Student: The target is the phage tail assembly protein from Sulfuricurvum sp., possibly only one domain of it, and the binder is a nanobody.
Target sequence: MPKNEITSTEENNVTEERLDSVIVKLHDGKEVKMRRPKGRDMIASGVTTNPAMQEAIMISNLCMMTPQEVEDLDGDDFMLLVKERERFLK
Starting nanobody, the first reference: QVQLQESGGGLVQAGGSLRLSCAASGSISDFDSIDWDRQAPGKQRELVATILRSGSTSYADSVKGRFTISRDNAKNTVYLQMNSLKPEDTAVYYCNAFKIVSGERSRNYWGQGTQVTVSS

The two are predicted to dock like this:
């Protein structure tokens, strides 16, 4: 983790890296931040063999949504989030 | 170029409250998000709360209903109000400012962290 130097006159602790998150705007105008999946996210979704539940676990983890919040998404927003997650896997 | 400094950590009994602050040396409205992360000894770092440029907020399941992220753009400061603290909330809490710089690149700024210890 980079360390800030309060007395520095130049930024030496900024990391510029591959896009690690996106901001996704839902149909009601609410925005969520989705982080790039890592292998551990995919492994964590493997607690079930149900594909729909695997997607829900991924979205819950990547977007910081409770299971209830994921279940309550409009279907269009659920699919939007699935599609945005797939962008990271090009 | 932005520097972040966390404050407000300490020792508190279970059930108590703390308020963390993250002071930025520049405008916090320039970032796409500002996050609070935490890391307990021997555990992976986890995202606790996020506030987006739009004002939208998100929380980890383990803290929802107990923690509140907020900001004061005039003071370039983001806060984490932590209520009903539990021993499992014990961790170093970090502030992270995040900015998308292009469709394929992003920039992250990190604070040094502040220790929160919750005793039973």
């Amino acid at each position: 983790m980079p360390k800030n130097e309060i007395t520095s006159t130049e930024e030496n602790n900024v990391t510029e890296e591959r896009l690690d998150s996106v901001i996704v705007k839902l149909h009601d105008g609410k925005e969520v931040k989705m982080r790039r999946p890592k292998g551990r996210d995919m492994i964590a979704s493997g607690v079930t063999t149900n594909p729909a539940m695997q997607e829900a676990i991924m979205i819950s983890n990547l977007c910081m949504m409770t299971p209830q919040e994921v279940e309550d998404l409009d279907g269009d927003d659920f699919m939007l989030l699935v599609k945005e997650r797939e962008r990271f896997l090009k | 170029q932005v520097q972040l400094q966390e404050s407000g950590g300490g020792l508190v009994q279970a059930g108590g409250s703390l308020r963390l602050s993250c002071a930025a040396s520049g405008s916090i409205s320039d970032f796409d998000s500002i996050d609070w992360d935490r890391q307990a000894p021997g555990k992976q770092r986890e995202l606790v709360a996020t506030i987006l440029r739009s004002g939208s907020t998100s929380y980890a399941d383990s803290v929802k209903g107990r923690f509140t992220i907020s900001r004061d753009n005039a003071k370039n400061t983001v806060y984490l109000q932590m209520n009903s603290l539990k021993p499992e909330d014990t961790a170093v809490y970090y502030c992270n400012a995040f900015k998308i710089v292009s469709g394929e690149r992003s920039r992250n700024y990190w604070g040094q962290g502040t220790q929160v210890t919750v005793s039973s």
Everything said here about structure or about a change in binding is a computed prediction, not a measurement. Residues are counted straight along each chain, not by an antibody numbering scheme. Suppose p.Tyr59Ile/p.Val101Arg were introduced into the binder. Tyr59, beside CDR2, only grazes the target's Met64, while Val101, in CDR3, rests against the target's Glu16. What would happen to binding?

Tutor: It would probably weaken, and by a lot; the reference stays as it is. The model no longer places either new residue dependably on the target, so there are no new contacts to read. Arg101 would bring a positive charge towards the acidic Glu16, which sounds favorable, so charge alone doesn't explain the result. With two mutations made together, neither can be singled out.

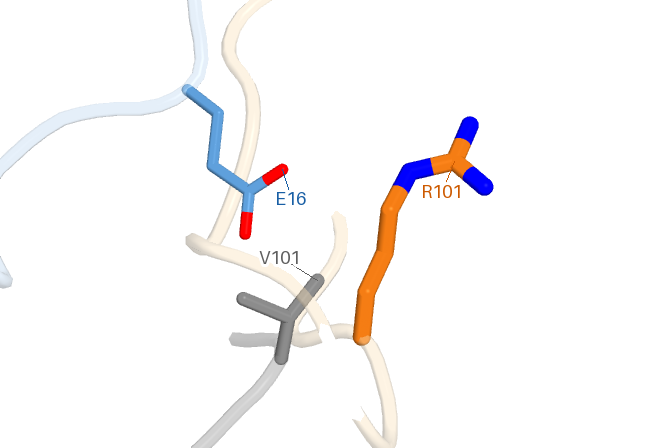
Close-up of p.Val101Arg near the target's Glu16, with the variant laid onto the earlier design's pose; the old side chain is gray, the new one orange and the target's residues blue. Throughout, dashed lines are the polar contacts of just the one model drawn; a bond that most other predictions lack is treated as absent in the text.

Student: Would swapping the reference for the p.Glu104Phe variant improve our predicted hit? Glu104 is in CDR3, and its backbone hydrogen-bonds to the backbone of the target's Leu19.

Tutor: No, a large setback is predicted, and Glu104 stays. The modelled complex loses its dependable arrangement. The contact listed for Glu104 comes from its backbone, so a lost side-chain contact isn't the obvious culprit. More likely, the bulky, nonpolar Phe is poorly accommodated here.

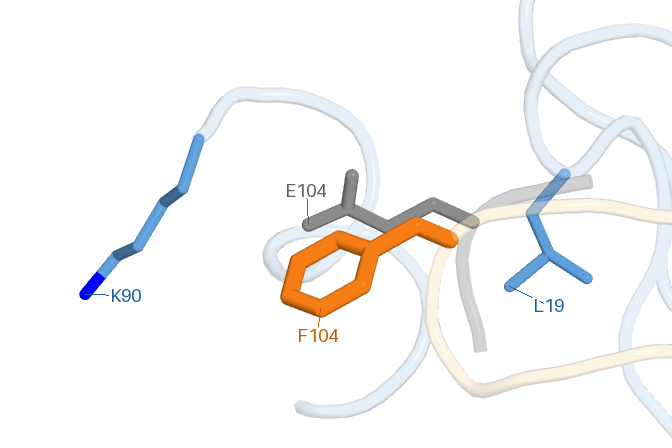
Close-up of p.Glu104Phe with the target's Leu19 and Lys90.

Student: Does the model expect better binding with p.Ser106Arg? Ser106, also in CDR3, pairs backbone to backbone with the target's Glu17 and lies against Leu19. Its side chain hydrogen-bonds to both the backbone and the side chain of Asp20.

Tutor: No, much worse, so Ser106 remains. Again the model finds no reliable placement. Arg is positive and the neighboring Glu17 and Asp20 are negative, yet that attraction doesn't rescue the mutant. Size is the likelier problem: a long side chain replaces a very small one at a closely engaged spot.

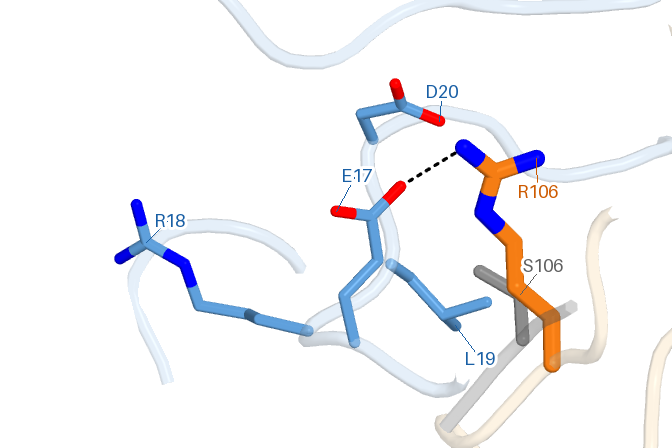
Close-up of p.Ser106Arg with the target's Glu17, Arg18, Leu19 and Asp20.

Student: Suppose p.Ser58Gln were introduced. Ser58 is in CDR2 and sits against the target's Met64. What would happen to binding?

Tutor: It would likely improve, so Gln58 joins the reference. Gln58 now lies along the target's Val32 and Lys33, and its side chain hydrogen-bonds to the backbones of Lys33 and Cys63. Elsewhere, the binder's Asp32 gives up its contact with the target's Ile23. The likely benefit is reach: Gln is polar like Ser but longer, so it can meet backbone groups that Ser didn't.

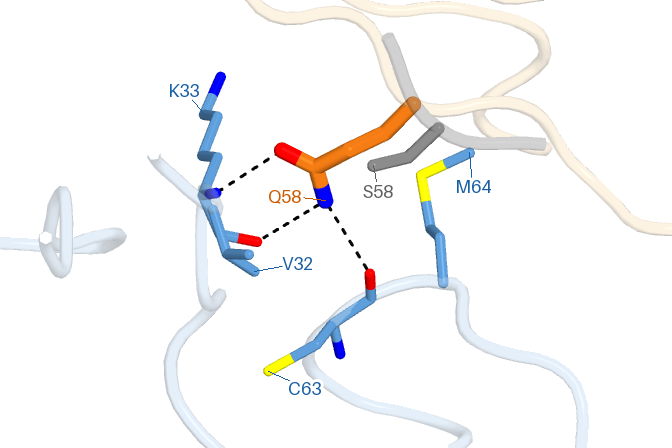
Close-up of p.Ser58Gln with the target's Val32, Lys33, Cys63 and Met64.

Student: Would replacing the reference with the p.Asn108Pro variant give a better predicted binder? Asn108, in CDR3, pairs through its backbone with the target's Thr15, and its side chain hydrogen-bonds to Glu17 and Asp20.

Tutor: No, a large setback, and Asn108 is kept. The model can't settle on a trustworthy complex. Pro has no polar side chain to replace Asn's hydrogen bonds, and it is generally a poor substitute where the backbone itself is paired, so a loss of both kinds of contact is a reasonable inference.

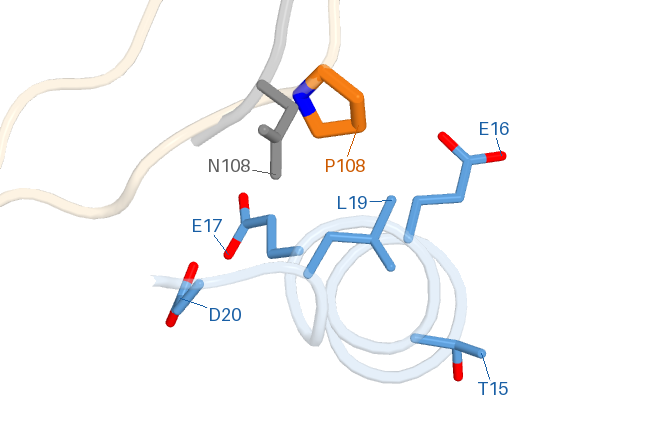
Close-up of p.Asn108Pro with the target's Thr15, Glu16, Glu17, Leu19 and Asp20.

Student: Is the binder predicted to bind better with p.Phe98Arg? Phe98, in CDR3, covers the target's Ser21 and Lys33.

Tutor: No, worse, though this is a plain loss rather than a collapse. Phe98 stays. Arg98 makes only slight contact with the target's Asp20, Ser21 and Lys33. Around it, the binder's Ser33 loses its hydrogen bond to Lys33, and Ser106 loses both its contact with Leu19 and its hydrogen bond to the backbone of Asp20. Some contacts appear in exchange: Arg45 against the target's Lys3, Thr50 hydrogen-bonded to Lys33, and the backbone of Ser54 hydrogen-bonded to Glu31. They don't make up the difference. The likely trouble is a positive Arg placed beside a positive Lys.

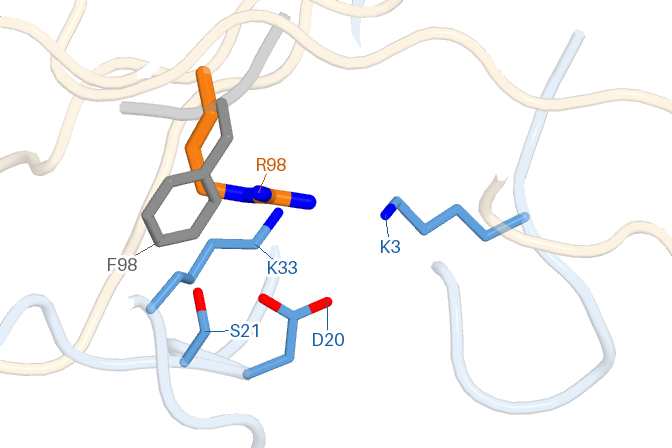
Close-up of p.Phe98Arg with the target's Lys3, Asp20, Ser21 and Lys33.

Student: Suppose p.Ile100Phe/p.Arg105Met were introduced, both in CDR3. Ile100 sits against the target's Leu19. Arg105 hydrogen-bonds through its side chain to the backbone of Glu16 and lies against Glu17. What would happen?

Tutor: Binding would probably weaken greatly, and the reference is unchanged. Neither new residue gets a dependable position in the model. Met105 removes a positive charge from beside two acidic target residues, which could well hurt, but Phe100 is also bulkier than Ile. The pair doesn't show which matters more.

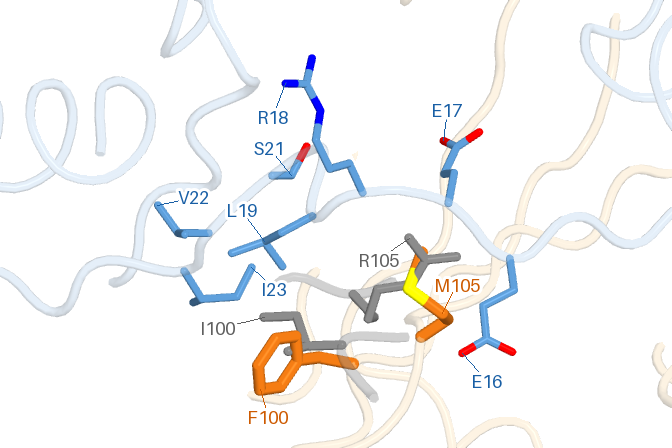
Close-up of p.Ile100Phe/p.Arg105Met with the target's Glu16, Glu17, Arg18, Leu19, Ser21, Val22 and Ile23, the variant laid onto the earlier design's pose.

Student: Would p.Asp35Leu improve the predicted hit? Asp35, in CDR1, forms a salt bridge with the target's Lys33.

Tutor: No, a large setback, so Asp35 stays. Leu35 merely brushes Lys33. The binder's Trp110 gains a contact with the target's Asn13, but that doesn't compensate. The natural inference is that Lys33 needs a negative partner here, and Leu has no charge to offer.

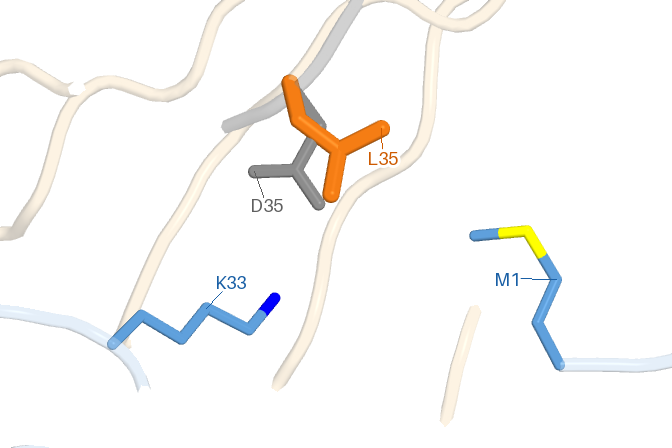
Close-up of p.Asp35Leu with the target's Met1 and Lys33.

Student: Does the model favor the binder with p.Gly103Asp? Gly103, in CDR3, has only slight contact with the target's Leu19 and Arg87.

Tutor: Yes, better, and Asp103 is carried forward alongside Gln58. The contacts don't really say why. Asp103 still grazes Leu19 but no longer touches Arg87, so a new charge pairing isn't visible. Trp110 of the binder does settle against the target's Asn13, but whether that accounts for the gain is unclear.

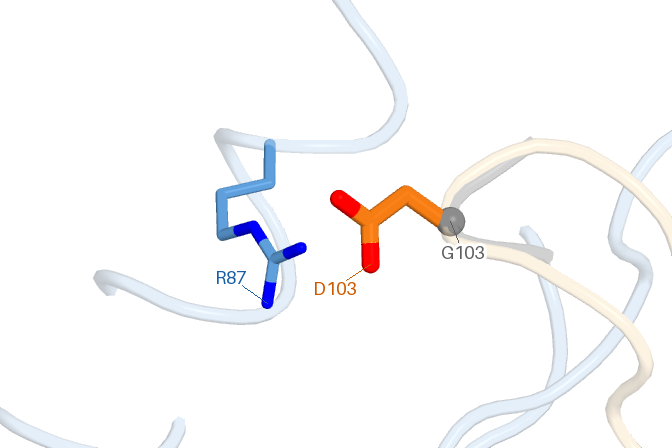
Close-up of p.Gly103Asp with the target's Arg87.

Student: Suppose p.Ser56Asp/p.Asn108His were introduced. Ser56, in CDR2, just touches the target's Glu31. Asn108 has its backbone pairing with Thr15 and its side-chain hydrogen bonds to Glu17 and Asp20. What would happen to binding?

Tutor: It would likely improve, and both mutations enter the reference. Asp56 now lies against the target's Lys30 and Glu31, and its side chain hydrogen-bonds to the backbone of Glu31. His108 keeps all of Asn's contacts and adds one against Glu17. Ser106 loses its contact with Leu19. A negative Asp near a positive Lys is a sensible partner, but the two mutations arrive together, so the gain can't be divided between them.

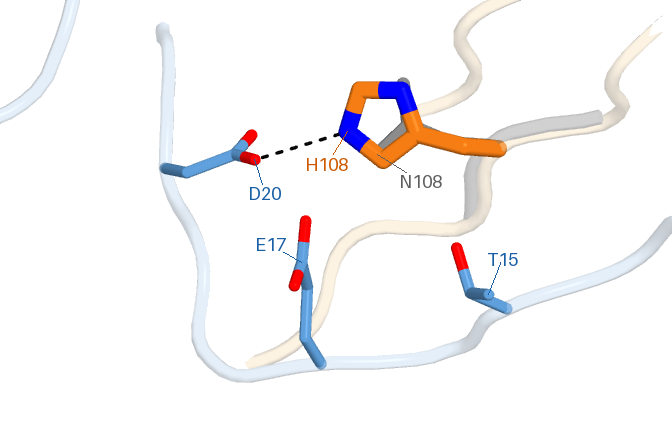
Close-up of p.Asn108His with the target's Thr15, Glu17 and Asp20.

Student: Would swapping the reference for the p.Tyr59Phe variant help? Tyr59 still only grazes the target's Met64.

Tutor: No, it's a lateral change by prediction, and Tyr59 stays. Phe59 grazes Met64 just as Tyr did. The two side chains differ only by a hydroxyl, which apparently contributes little here.

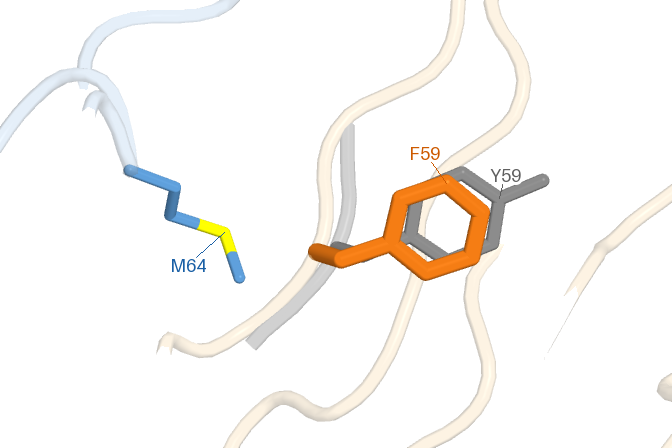
Close-up of p.Tyr59Phe with the target's Met64.

Student: Is binding predicted to be better with p.Tyr109Lys? Tyr109, late in CDR3, rests against the target's Val14.

Tutor: No, about the same, so Tyr109 is retained. Lys109 also lies against Val14. Contact with this small nonpolar residue seems not to require an aromatic ring.

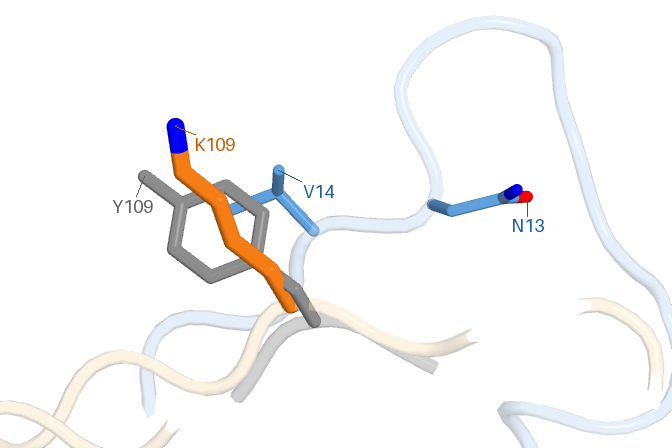
Close-up of p.Tyr109Lys with the target's Asn13 and Val14.

Student: Suppose p.Lys99Leu/p.Ser106Thr were introduced. Lys99, in CDR3, has no lasting contact with the target. Ser106 has its backbone pairing with Glu17 and its side-chain hydrogen bonds to the backbone and side chain of Asp20.

Tutor: Probably little change at all, and the reference stands. Leu99 finds no lasting contact either. Thr106 keeps every hydrogen bond Ser made and adds a contact against Asp20, as one might expect from another small side chain with a hydroxyl. Against that, His108 loses its hydrogen bond to and contact with Glu17, and Asp32 loses its contact with Ile23.

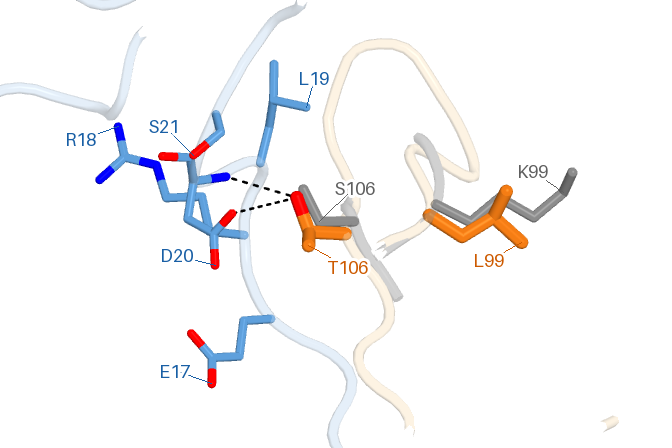
Close-up of p.Ser106Thr/p.Lys99Leu with the target's Glu17, Arg18, Leu19, Asp20 and Ser21.

Student: Would the p.Glu104Gly variant be a predicted improvement? Glu104 still pairs with Leu19 through its backbone.

Tutor: No, another lateral move, so Glu104 stays. Gly104 only skims Leu19, without the hydrogen bond, and His108 loses its hydrogen bond to Glu17. Since the prediction hardly shifts, neither the Glu side chain nor that backbone link seems essential.

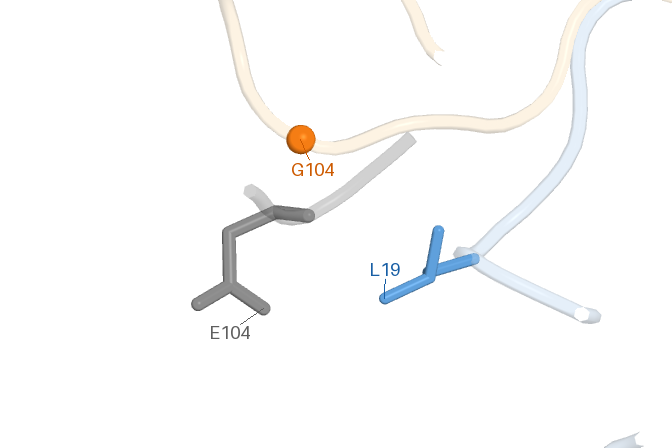
Close-up of p.Glu104Gly with the target's Leu19.

Student: Does the binder fare better in the model with p.Gln58Ser/p.His108Asn, which restores the starting residues at both positions? Gln58 touches Val32, Lys33 and Met64 and hydrogen-bonds to the backbones of Lys33 and Cys63. His108 pairs with Thr15 through its backbone, hydrogen-bonds to Glu17 and Asp20, and lies against Glu17.

Tutor: No, worse, so Gln58 and His108 both stay. Ser58 touches only Met64. Asn108 keeps the hydrogen bonds but not the contact against Glu17, while Ser106 regains Leu19. The shorter Ser probably accounts for much of the loss, in keeping with the predicted gain when Gln58 came in alone, though this mutant doesn't separate the two.

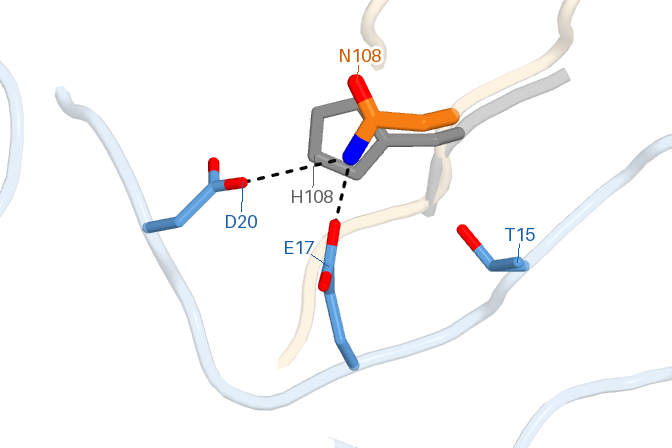
Close-up of p.His108Asn with the target's Thr15, Glu17 and Asp20.

Student: Suppose p.Phe98Gly were introduced. Phe98 still covers the target's Ser21 and Lys33. What would happen?

Tutor: Probably little change, and Phe98 stays. Gly98 has no lasting contact with the target, Ser33 loses its hydrogen bond to Lys33, and Asp32 loses its contact with Ile23. The contacts alone would suggest a loss, so they don't explain this result. It does fit the idea that Arg98 suffered from its charge more than from the missing ring.

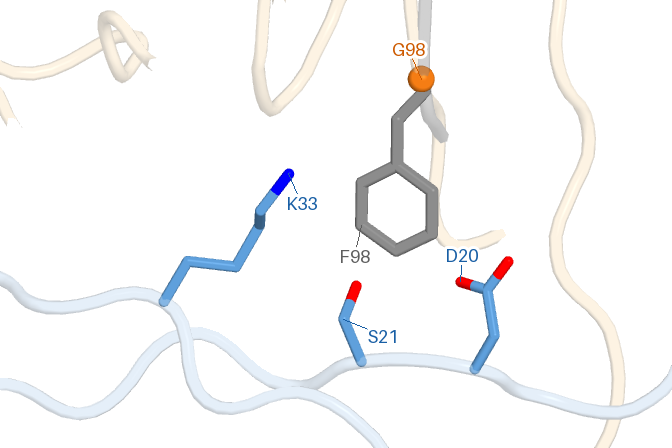
Close-up of p.Phe98Gly with the target's Asp20, Ser21 and Lys33.

Student: Would p.Glu104His/p.Tyr109His improve the predicted hit? Glu104 pairs with Leu19 through its backbone, and Tyr109 rests against Val14.

Tutor: No, it's a lateral change, and the reference is kept. His104 preserves the backbone pairing and His109 still meets Val14, so the unchanged contacts agree with the unchanged prediction.

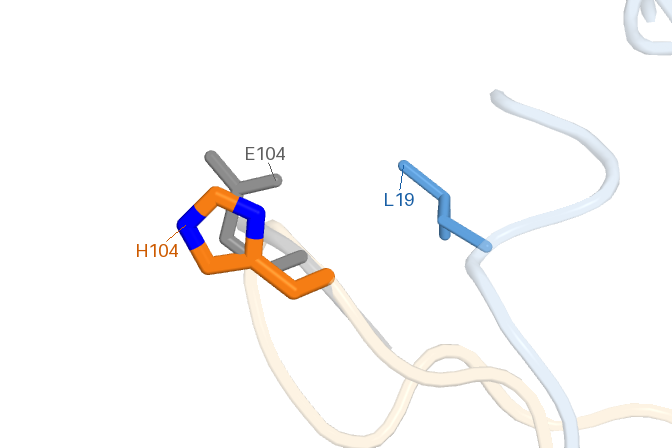
Close-up of p.Glu104His with the target's Leu19.

Student: That is the last mutant. Which design stands as the overall best?

Tutor: The reference carrying p.Ser56Asp/p.Ser58Gln/p.Gly103Asp/p.Asn108His, predicted to bind far better than the starting nanobody.
Final design: QVQLQESGGGLVQAGGSLRLSCAASGSISDFDSIDWDRQAPGKQRELVATILRSGDTQYADSVKGRFTISRDNAKNTVYLQMNSLKPEDTAVYYCNAFKIVSDERSRHYWGQGTQVTVSS

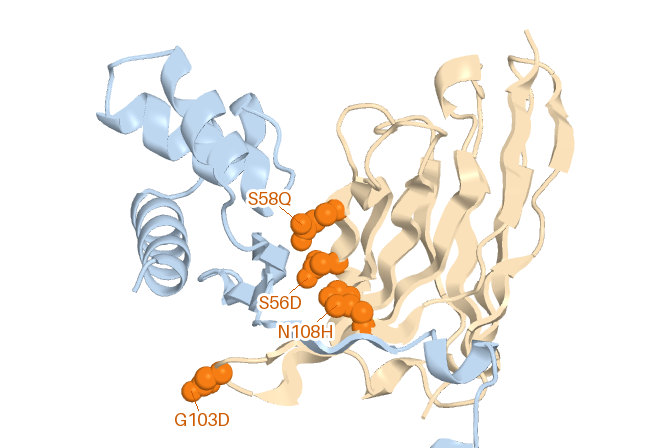
The whole final complex, target pale blue and binder pale orange, with the side chains that differ from the start as orange spheres.

Student: So what does this target want from a binder?

Tutor: The predictions favor a negative charge facing the target's Lys33: Asp35 supplies it, and losing it is costly. Position 58 favors a long polar side chain, with Gln ahead of Ser. Asp56 looks helpful beside Lys30 and Glu31, but it was only tried together with His108.

In CDR3, much of the interface is backbone pairing, with residues 106 and 108 matched to the target's Glu17 and Thr15. Position 106 favors a small hydroxyl side chain, Ser or Thr, and not Arg. Position 108 favors a polar side chain, Asn or His, and not Pro. Arg105 sits well near the acidic Glu16 and Glu17, though its replacement was tested only alongside a change at Ile100. Asp103 is favored for reasons the contacts leave open.

Other places are forgiving. Position 104 accepts Glu, Gly and probably His, but not Phe. Position 109 accepts Tyr, Lys and probably His, and position 59 accepts Tyr or Phe. Position 98 tolerates Phe or Gly but not Arg, a reminder to avoid placing positive charge beside Lys33. The broader caution is that opposite charges alone don't guarantee a gain: Arg at 106 fails in the model despite its acidic neighbors, so size and backbone fit deserve equal attention.